# Editing a nanobody against shikimate kinase

The target is shikimate kinase from Helicobacter sp. 15-1451, an enzyme of aromatic amino acid biosynthesis. Its binding site combines helices and loops, with both hydrophobic and charged side chains.

Target sequence: MVNISIKFLRKKMDSGSFCSKQNLILVGFMGSGKTTVGRLLAQERGLFLLDTDMLIESKVGYQIAQIFARFGEPYFRNLEKELFQWLKTSVRGAVVATGGGLPIHCENINQAGKVFYLQMEFEQILQRLSQDECDKRPLFQDIERTRILFQARIPIYEACADAMIDASLDSADIVQQILEIVD

Starting nanobody: EVQLVESGGGLVQPGGSLRLSCAASGRTISTYDMGWYRQAPGKGRELVAGIFGKKGATGYADSVKGRFTISRDNAKNTLYLQMNSLRPEDTAVYYCAFSSGDFAYVTDDELYYWGQGTLVTVSS

Backbone model:
């Protein structure tokens, strides 16, 4: 579905430059703004945004938590690997917002495009989420567990990233940082 | 059926060391999020050390950082907790836990697999 849309746009947008462009891949912990930044970045470049969790939800017909509960983690991880393989082999010139666990469970993310780590301090994530998100997100019901998970994931995001982005800034400034690296 | 069996607890003096083991069966643990939790009398369970995903990145509660080391032996399908420089406040029942999913998406404790626990007592 998404691959077909990219092919249609590719014919209309640019001959040489679009054909040679990598995907722009955003990684980072939950609450780092990957989807918001991805949407703005895609708008600036005239590209489609692919959200890996939304693609999986659309494919299965359930929310991610329901997929885990109904079908188990091996099932979800197989979907994630299939999606990532498709990104590597068939998708070009898209902005990709990844689920927080995709870099944890998939190898060689940068084979699918240029990887940007949206870095935030854990306390900044908590502040951004405190009013609307923490009460609604089971992950933030146990803050100390979440802090341990966050700290453990930092080296993984750093290792797969081609560039580090200060995600504590406004979304427009974050996009500008990314554009300065890409251009 | 997934089973987790903890061992290695006991009575130890302050400053001493213990090594906890968690033997897993029914599933290969090498790709999952796992952790050691502890529960002191009258308190809730708390995660003290985690090992995450196939890449095996580790994280620690501030209260144990530098003293405890989590590790995983994939060939033995076993999780370990090396506890050094033990203090009386480390006294607790220690549980091995295995998430049925990624911690970022599945945080309901009912979806975790838990061992029976092993008692660690740190006392003079």
């Amino acid at each position: 579905m998404v691959n077909i849309s990219i092919k249609f746009l590719r014919k209309k947008m640019d001959s040489g430059s679009f054909c040679s462009k990598q995907n722009l891949i955003l990684v980072g912990f939950m609450g780092s703004g990957k989807t918001t930044v991805g949407r703005l970045l895609a708008q600036e470049r005239g590209l489609f945004l692919l959200d890996t969790d939304m693609l999986i939800e659309s494919k299965v017909g359930y929310q991610i938590a329901q997929i885990f509960a109904r079908f188990g983690e091996p099932y979800f991880r197989n979907l994630e690997k299939e999606l990532f393989q498709w990104l590597k082999t068939s998708v070009r010139g898209a902005v990709v917002a990844t689920g927080g666990g995709l870099p944890i469970h998939c190898e060689n993310i940068n084979q699918a495009g240029k990887v940007f780590y949206l870095q935030m301090e854990f306390e900044q994530i908590l502040q951004r989420l405190s009013q609307d998100e923490c009460d609604k997100r089971p992950l933030f019901q146990d803050i100390e567990r979440t802090r341990i998970l966050f700290q453990a994931r930092i080296p993984i995001y750093e290792a797969c990233a081609d560039a580090m982005i200060d995600a504590s800034l406004d979304s427009a400034d974050i996009v500008q940082q990314i554009l300065e690296i890409v251009d | 059926e997934v089973q987790l069996v903890e061992s290695g607890g006991g009575l130890v003096q302050p400053g001493g060391s213990l090594r906890l083991s968690c033997a897993a069966s029914g599933r290969t643990i090498s790709t999952y999020d796992m952790g050691w939790y502890r529960q002191a009398p009258g308190k809730g369970r708390e995660l003290v050390a985690g090992i995450f995903g196939k890449k095996g990145a580790t994280g620690y509660a501030d209260s144990v950082k530098g003293r405890f080391t989590i590790s995983r032996d994939n060939a033995k399908n076993t999780l370990y907790l090396q506890m050094n420089s033990l203090r009386p406040e480390d006294t607790a029942v220690y549980y091995c836990a295995f998430s049925s999913g990624d911690f970022a998406y599945v945080t309901d404790d009912e979806l975790y697999y838990w061992g029976q626990g092993t008692l660690v007592t740190v006392s003079s």

All structures and binding outcomes here are computed estimates, and none has been measured. Numbering is sequential along each chain and follows no antibody scheme. Every edit is to the nanobody, and each mutant is compared with the current lead, initially the starting design.

## Tyr32Trp and Lys55Ala

Problem: What happens with Tyr32Trp in CDR1 and Lys55Ala in CDR2?

Solution: The calculation strongly disfavors this mutant and finds no reliable pose. In the current lead, Tyr32 rests against the target's Glu73, while Lys55 hydrogen-bonds to the Pro103 backbone and lies along Ile104 and Ile156. Alanine has neither lysine's amine nor its reach, though tryptophan's bulk may also matter.

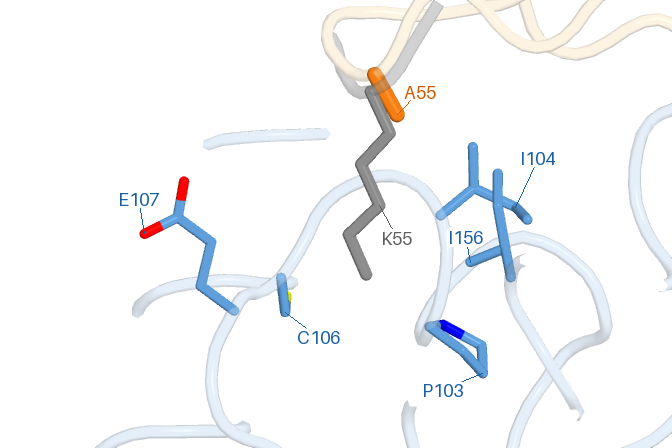
Lys55Ala near target Pro103, Ile104 and Ile156, with the old side chain gray, the new one orange and target residues blue. These views use one predicted model apiece and draw its polar contacts as dashes; some don't hold up in repeat predictions, and the text doesn't count them.

## Gly53Asn and Val106Ser

Problem: How do Gly53Asn in CDR2 and Val106Ser in CDR3 fare?

Solution: The modelled interaction gets much weaker, with no dependable placement. Gly53 grazes the target's Ile104 and His105, and Val106 meets Phe68. Asparagine may crowd the loop, and polar serine is probably a poor partner for an aromatic ring.

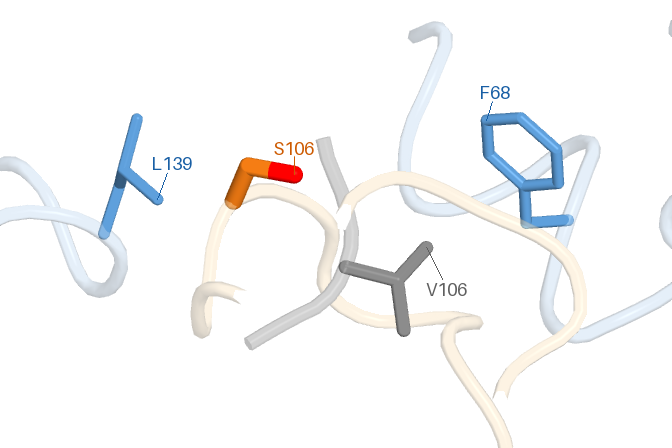
Val106Ser, overlaid on the earlier pose, beside target Phe68 and Leu139.

## Phe52Gln and Ser100Ala

Problem: What follows from Phe52Gln in CDR2 and Ser100Ala in CDR3?

Solution: The pair is heavily disfavored by the calculation, and its pose is uncertain. Phe52 covers the target's hydrophobic Ile148, Leu149 and Ala152. Ser100 bonds to Glu73 backbone to backbone, as alanine also could, so polar glutamine is the likelier cause.

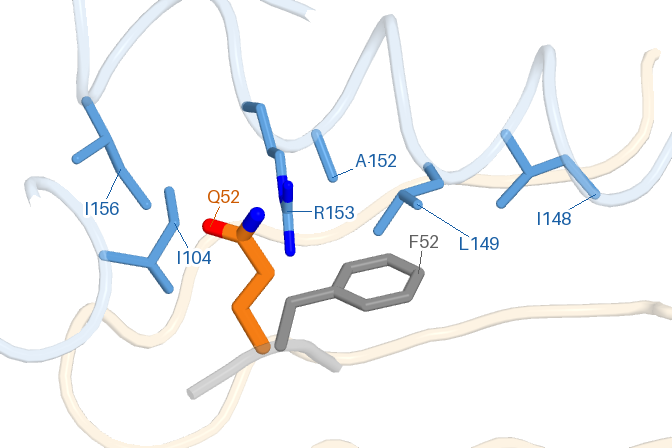
Phe52Gln, superimposed on the earlier pose, near target Ile148, Leu149 and Ala152.

## Ala57Pro and Tyr112Leu

Problem: What do Ala57Pro in CDR2 and Tyr112Leu in CDR3 do?

Solution: The modelled interaction is about unchanged, and the current lead stays. Proline, compact like alanine, still fits against the target's Ala152 and Ile156. Leucine loses tyrosine's hydrogen bond to Arg145, and the nanobody's Thr107 loses its packing with Pro138. Those contacts may be dispensable, or proline may offset their loss.

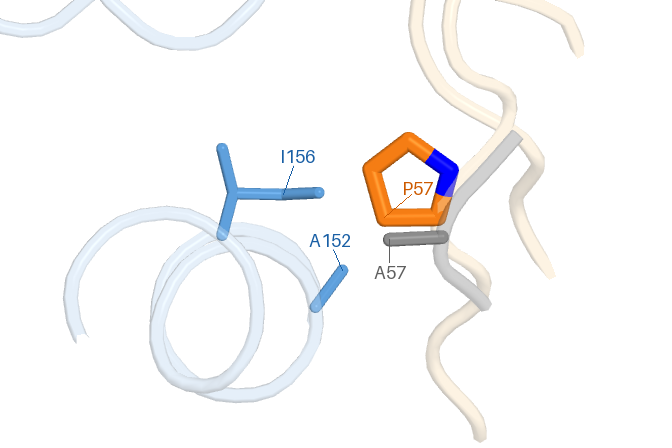
Ala57Pro beside target Ala152 and Ile156.

## Lys54Ser and Gly59Glu

Problem: How does CDR2 respond to Lys54Ser and Gly59Glu?

Solution: Predicted binding weakens sharply, leaving no trustworthy pose. Lys54 only brushes the target's Glu107, and Gly59 skims Ile148 and Ala152. Such light contacts explain little, but glutamate could force bulk and charge against a hydrophobic helix face.

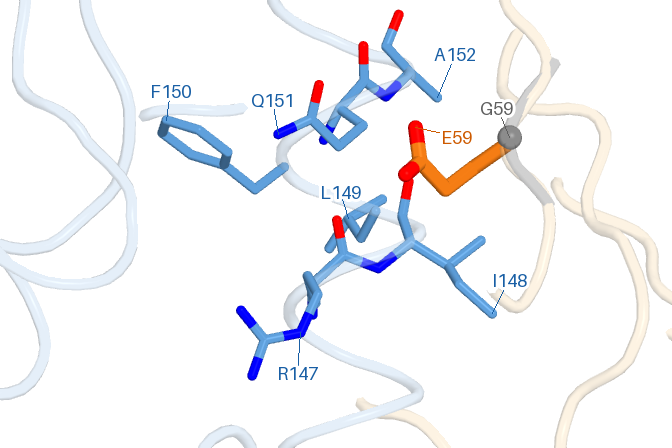
Gly59Glu, overlaid on the earlier pose, near target Ile148 and Ala152.

## Ala104Gly and Tyr105Leu

Problem: What comes of Ala104Gly and Tyr105Leu, neighbors in CDR3?

Solution: The calculation strongly disfavors them and cannot place the mutant reliably. Ala104 has only faint contact with the target's Met30, Leu139, Leu149 and Arg153. Tyr105 hydrogen-bonds to Asp53 and nestles against Ile64 and Phe68, so losing its hydroxyl and ring is the more plausible cost.

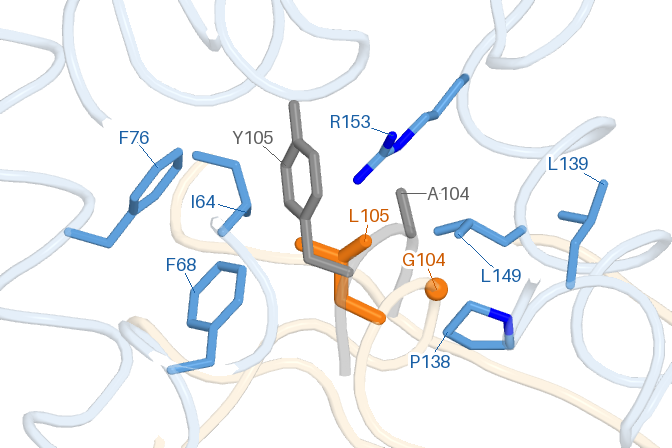
Ala104Gly and Tyr105Leu among target Ile64, Phe68, Leu139 and Arg153.

## Phe52Val and Asp102Thr

Problem: Where do Phe52Val in CDR2 and Asp102Thr in CDR3 take the design?

Solution: A far weaker modelled interaction results, without a settled pose. Asp102 forms salt bridges with the target's Arg77 and Arg153, which neutral threonine cannot do. Valine probably also covers less of the Ile148 patch than phenylalanine.

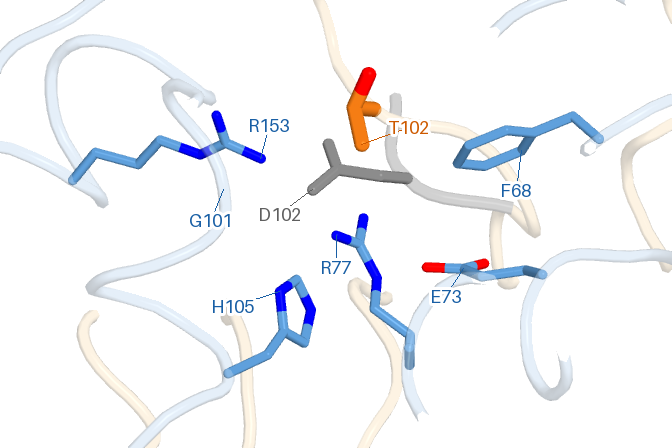
Asp102Thr near target Phe68, Arg77 and Arg153.

## Gly59Trp and Tyr105Ser

Problem: What is the effect of Gly59Trp in CDR2 and Tyr105Ser in CDR3?

Solution: This mutant is strongly disfavored by the calculation, with no credible pose. Serine keeps a hydroxyl but is probably too short to reach the target's Asp53 or cover Ile64 and Phe68. Tryptophan may also lack room beside Ile148.

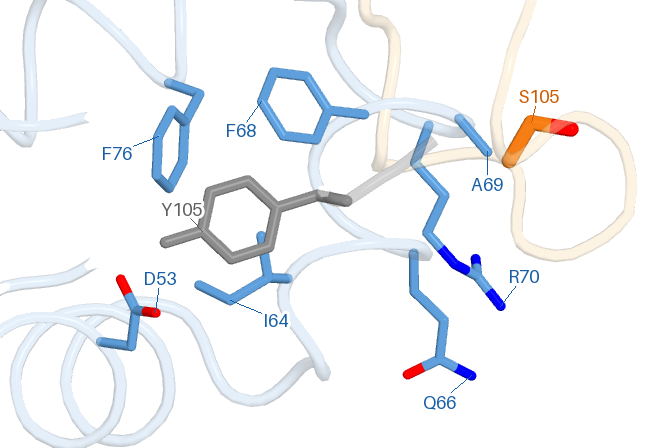
Tyr105Ser, placed on the earlier pose, near target Asp53, Ile64 and Phe68.

## Lys55Leu and Asp102Gln

Problem: How do Lys55Leu in CDR2 and Asp102Gln in CDR3 compare with the current lead?

Solution: The modelled interaction is much weaker and the placement unreliable. Leucine's side chain cannot hydrogen-bond to the target's Pro103, and glutamine offers Arg77 and Arg153 no negative charge. Either loss could be responsible.

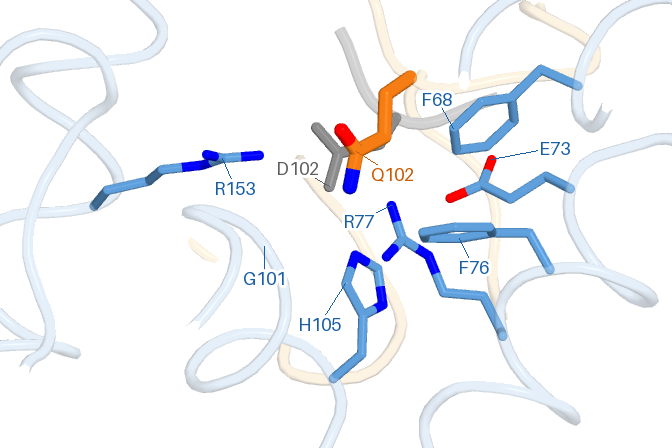
Asp102Gln near target Glu73, Arg77 and Arg153.

## Phe103Trp and Ala104Gly

Problem: What happens in CDR3 with Phe103Trp and Ala104Gly?

Solution: The calculation favors this mutant, which becomes the current lead. Phenylalanine lay against the target's Arg145 and Leu149, and tryptophan keeps only Arg145. Gly104 retains alanine's faint contacts, while the nanobody's Tyr105 gains packing with Phe76. The broader ring may suit arginine, and glycine may let the loop adjust. Since Ala104Gly is tolerated here, Tyr105Leu probably caused the earlier setback.

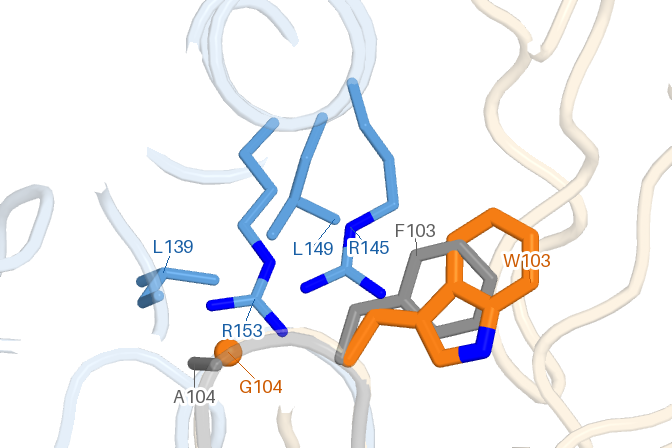
Phe103Trp and Ala104Gly near target Leu139, Arg145, Leu149 and Arg153.

## Lys54Pro and Val106Ile

Problem: What do Lys54Pro in CDR2 and Val106Ile in CDR3 bring?

Solution: The modelled interaction gets stronger, and both edits join the current lead. Pro54 presses against the target's His105, which lysine only grazed in the preceding lead. Ile106 keeps valine's Phe68 contact and backbone hydrogen bond to Arg145. A stiffer loop or extra hydrophobic surface could explain the gain.

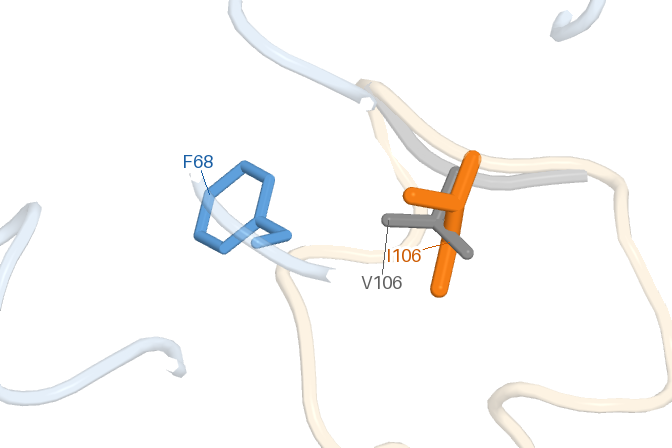
Val106Ile beside target Phe68.

## Phe52Ile and Thr107Trp

Problem: How do Phe52Ile in CDR2 and Thr107Trp in CDR3 turn out?

Solution: Both are dropped, as the calculation heavily disfavors the pair and yields no firm pose. Tryptophan may be too large where threonine meets the target's Pro138. Isoleucine, like valine and glutamine, lacks the flat ring that spans Ile148, Leu149 and Ala152, although each replacement came with another edit.

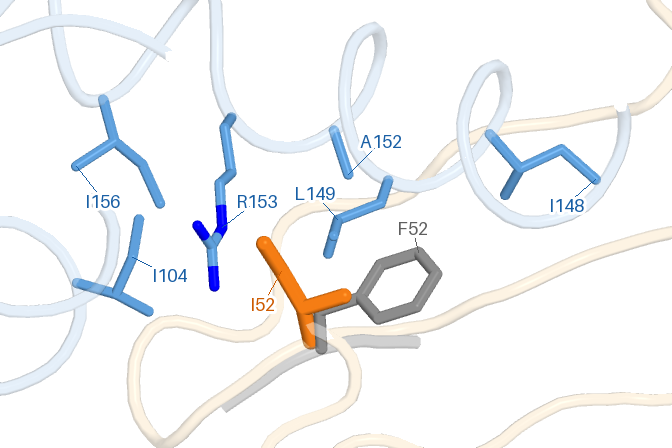
Phe52Ile near target Ile148, Leu149 and Ala152.

## Gly53Asn and Gly59Phe

Problem: What results from Gly53Asn and Gly59Phe in CDR2?

Solution: Computed binding becomes far weaker, and no convincing pose emerges. Both glycines lie close to the target, Gly53 by Ile104 and His105, and Gly59 by Ile148 and Ala152. Acidic and aromatic replacements at 59 have now fared alike, suggesting limited space, though asparagine may share the blame.

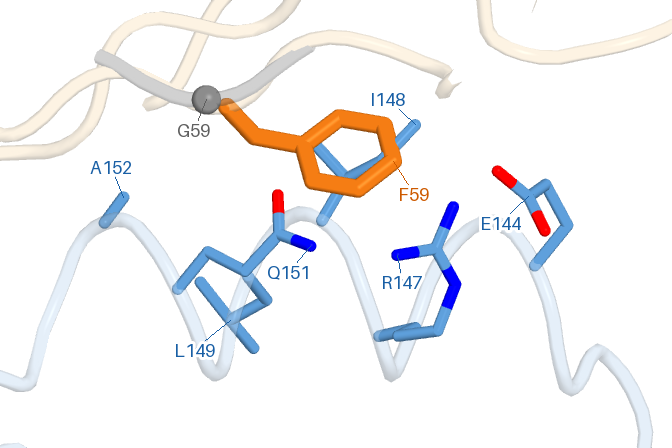
Gly59Phe, overlaid on the earlier pose, near target Ile148 and Ala152.

## Ala57Tyr and Ile106Thr

Problem: What is the verdict on Ala57Tyr in CDR2 and Ile106Thr in CDR3?

Solution: They are strongly disfavored by the calculation, with the pose left in doubt. Tyrosine may overfill the space by the target's Ala152 and Ile156, where proline fitted. Threonine, like serine earlier, puts a hydroxyl where a hydrophobic side chain met Phe68.

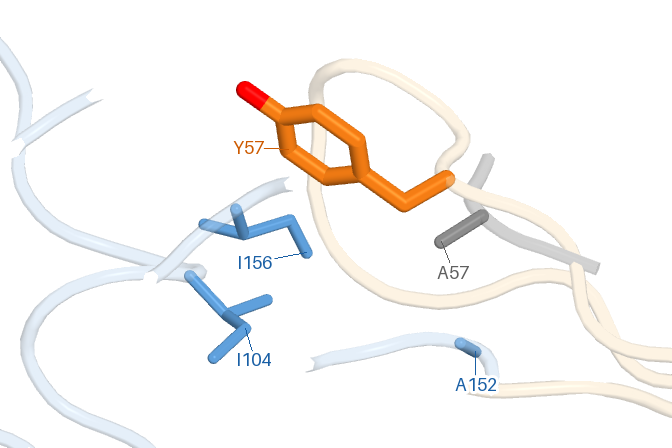
Ala57Tyr near target Ile104, Ala152 and Ile156.

## Thr31Gly and Asp108Thr

Problem: What changes with Thr31Gly in CDR1 and Asp108Thr in CDR3?

Solution: The modelled interaction strengthens, making this the current lead. Gly31 brushes the target's His105, as threonine did. Asp108 had no persistent contact, whereas Thr108 lightly meets Asp142 and Arg145. The nanobody's Trp103 gains a backbone hydrogen bond to Arg145, and its Leu111 settles against Phe68. Removing a negative charge near Asp142 may help CDR3 seat, but the edits' effects cannot be separated.

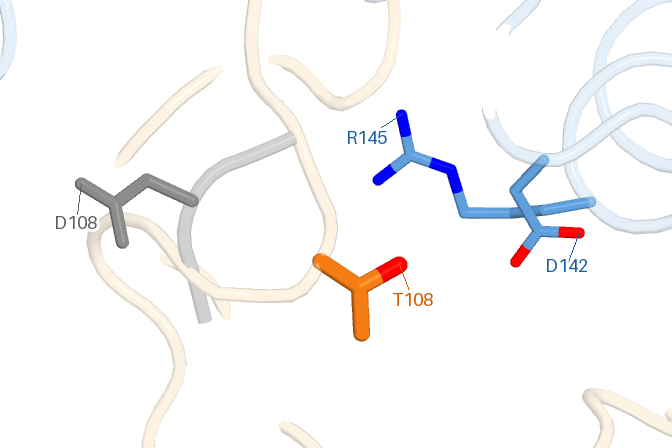
Asp108Thr near target Asp142 and Arg145, with the old binder overlaid on the new pose.

## What the target wants from a binder

The best design carries Thr31Gly, Lys54Pro, Phe103Trp, Ala104Gly, Val106Ile and Asp108Thr. The calculation favors it greatly over the start and places it confidently.

Final nanobody: EVQLVESGGGLVQPGGSLRLSCAASGRTISGYDMGWYRQAPGKGRELVAGIFGPKGATGYADSVKGRFTISRDNAKNTLYLQMNSLRPEDTAVYYCAFSSGDWGYITTDELYYWGQGTLVTVSS

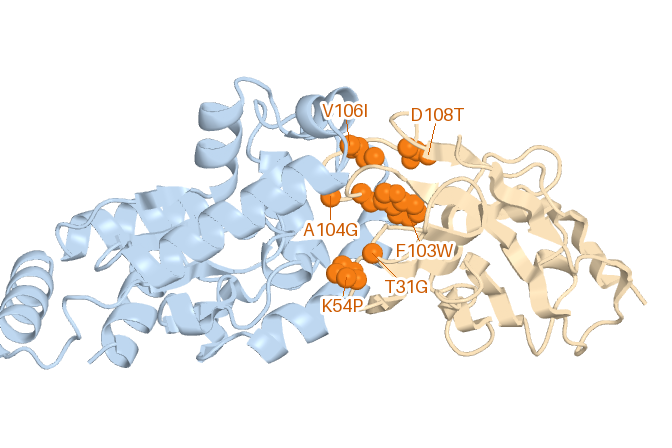
The final complex, with the target pale blue, the nanobody pale orange and altered side chains as orange spheres.

Because edits came in pairs, preferences at single positions are inferences. In CDR3, the predictions favor an acidic Asp102 for the target's Arg77 and Arg153, despite nearby Glu73, and Tyr105 to bond with Asp53 and cover Ile64 and Phe68. They also favor a broad ring at nanobody position 103 against Arg145, and a hydrophobic residue at 106, where isoleucine finally rests on the target's Ala65.

In CDR2, they favor aromatic Phe52 on the target's Ile148, Leu149 and Ala152, Pro54 against His105, and the long Lys55 reaching the Pro103 backbone. They argue against side chains at nanobody positions 53 and 59, bulk at 57 and 107, polar residues at 106, and losing the charge at 102 or the rings at 52 and 105.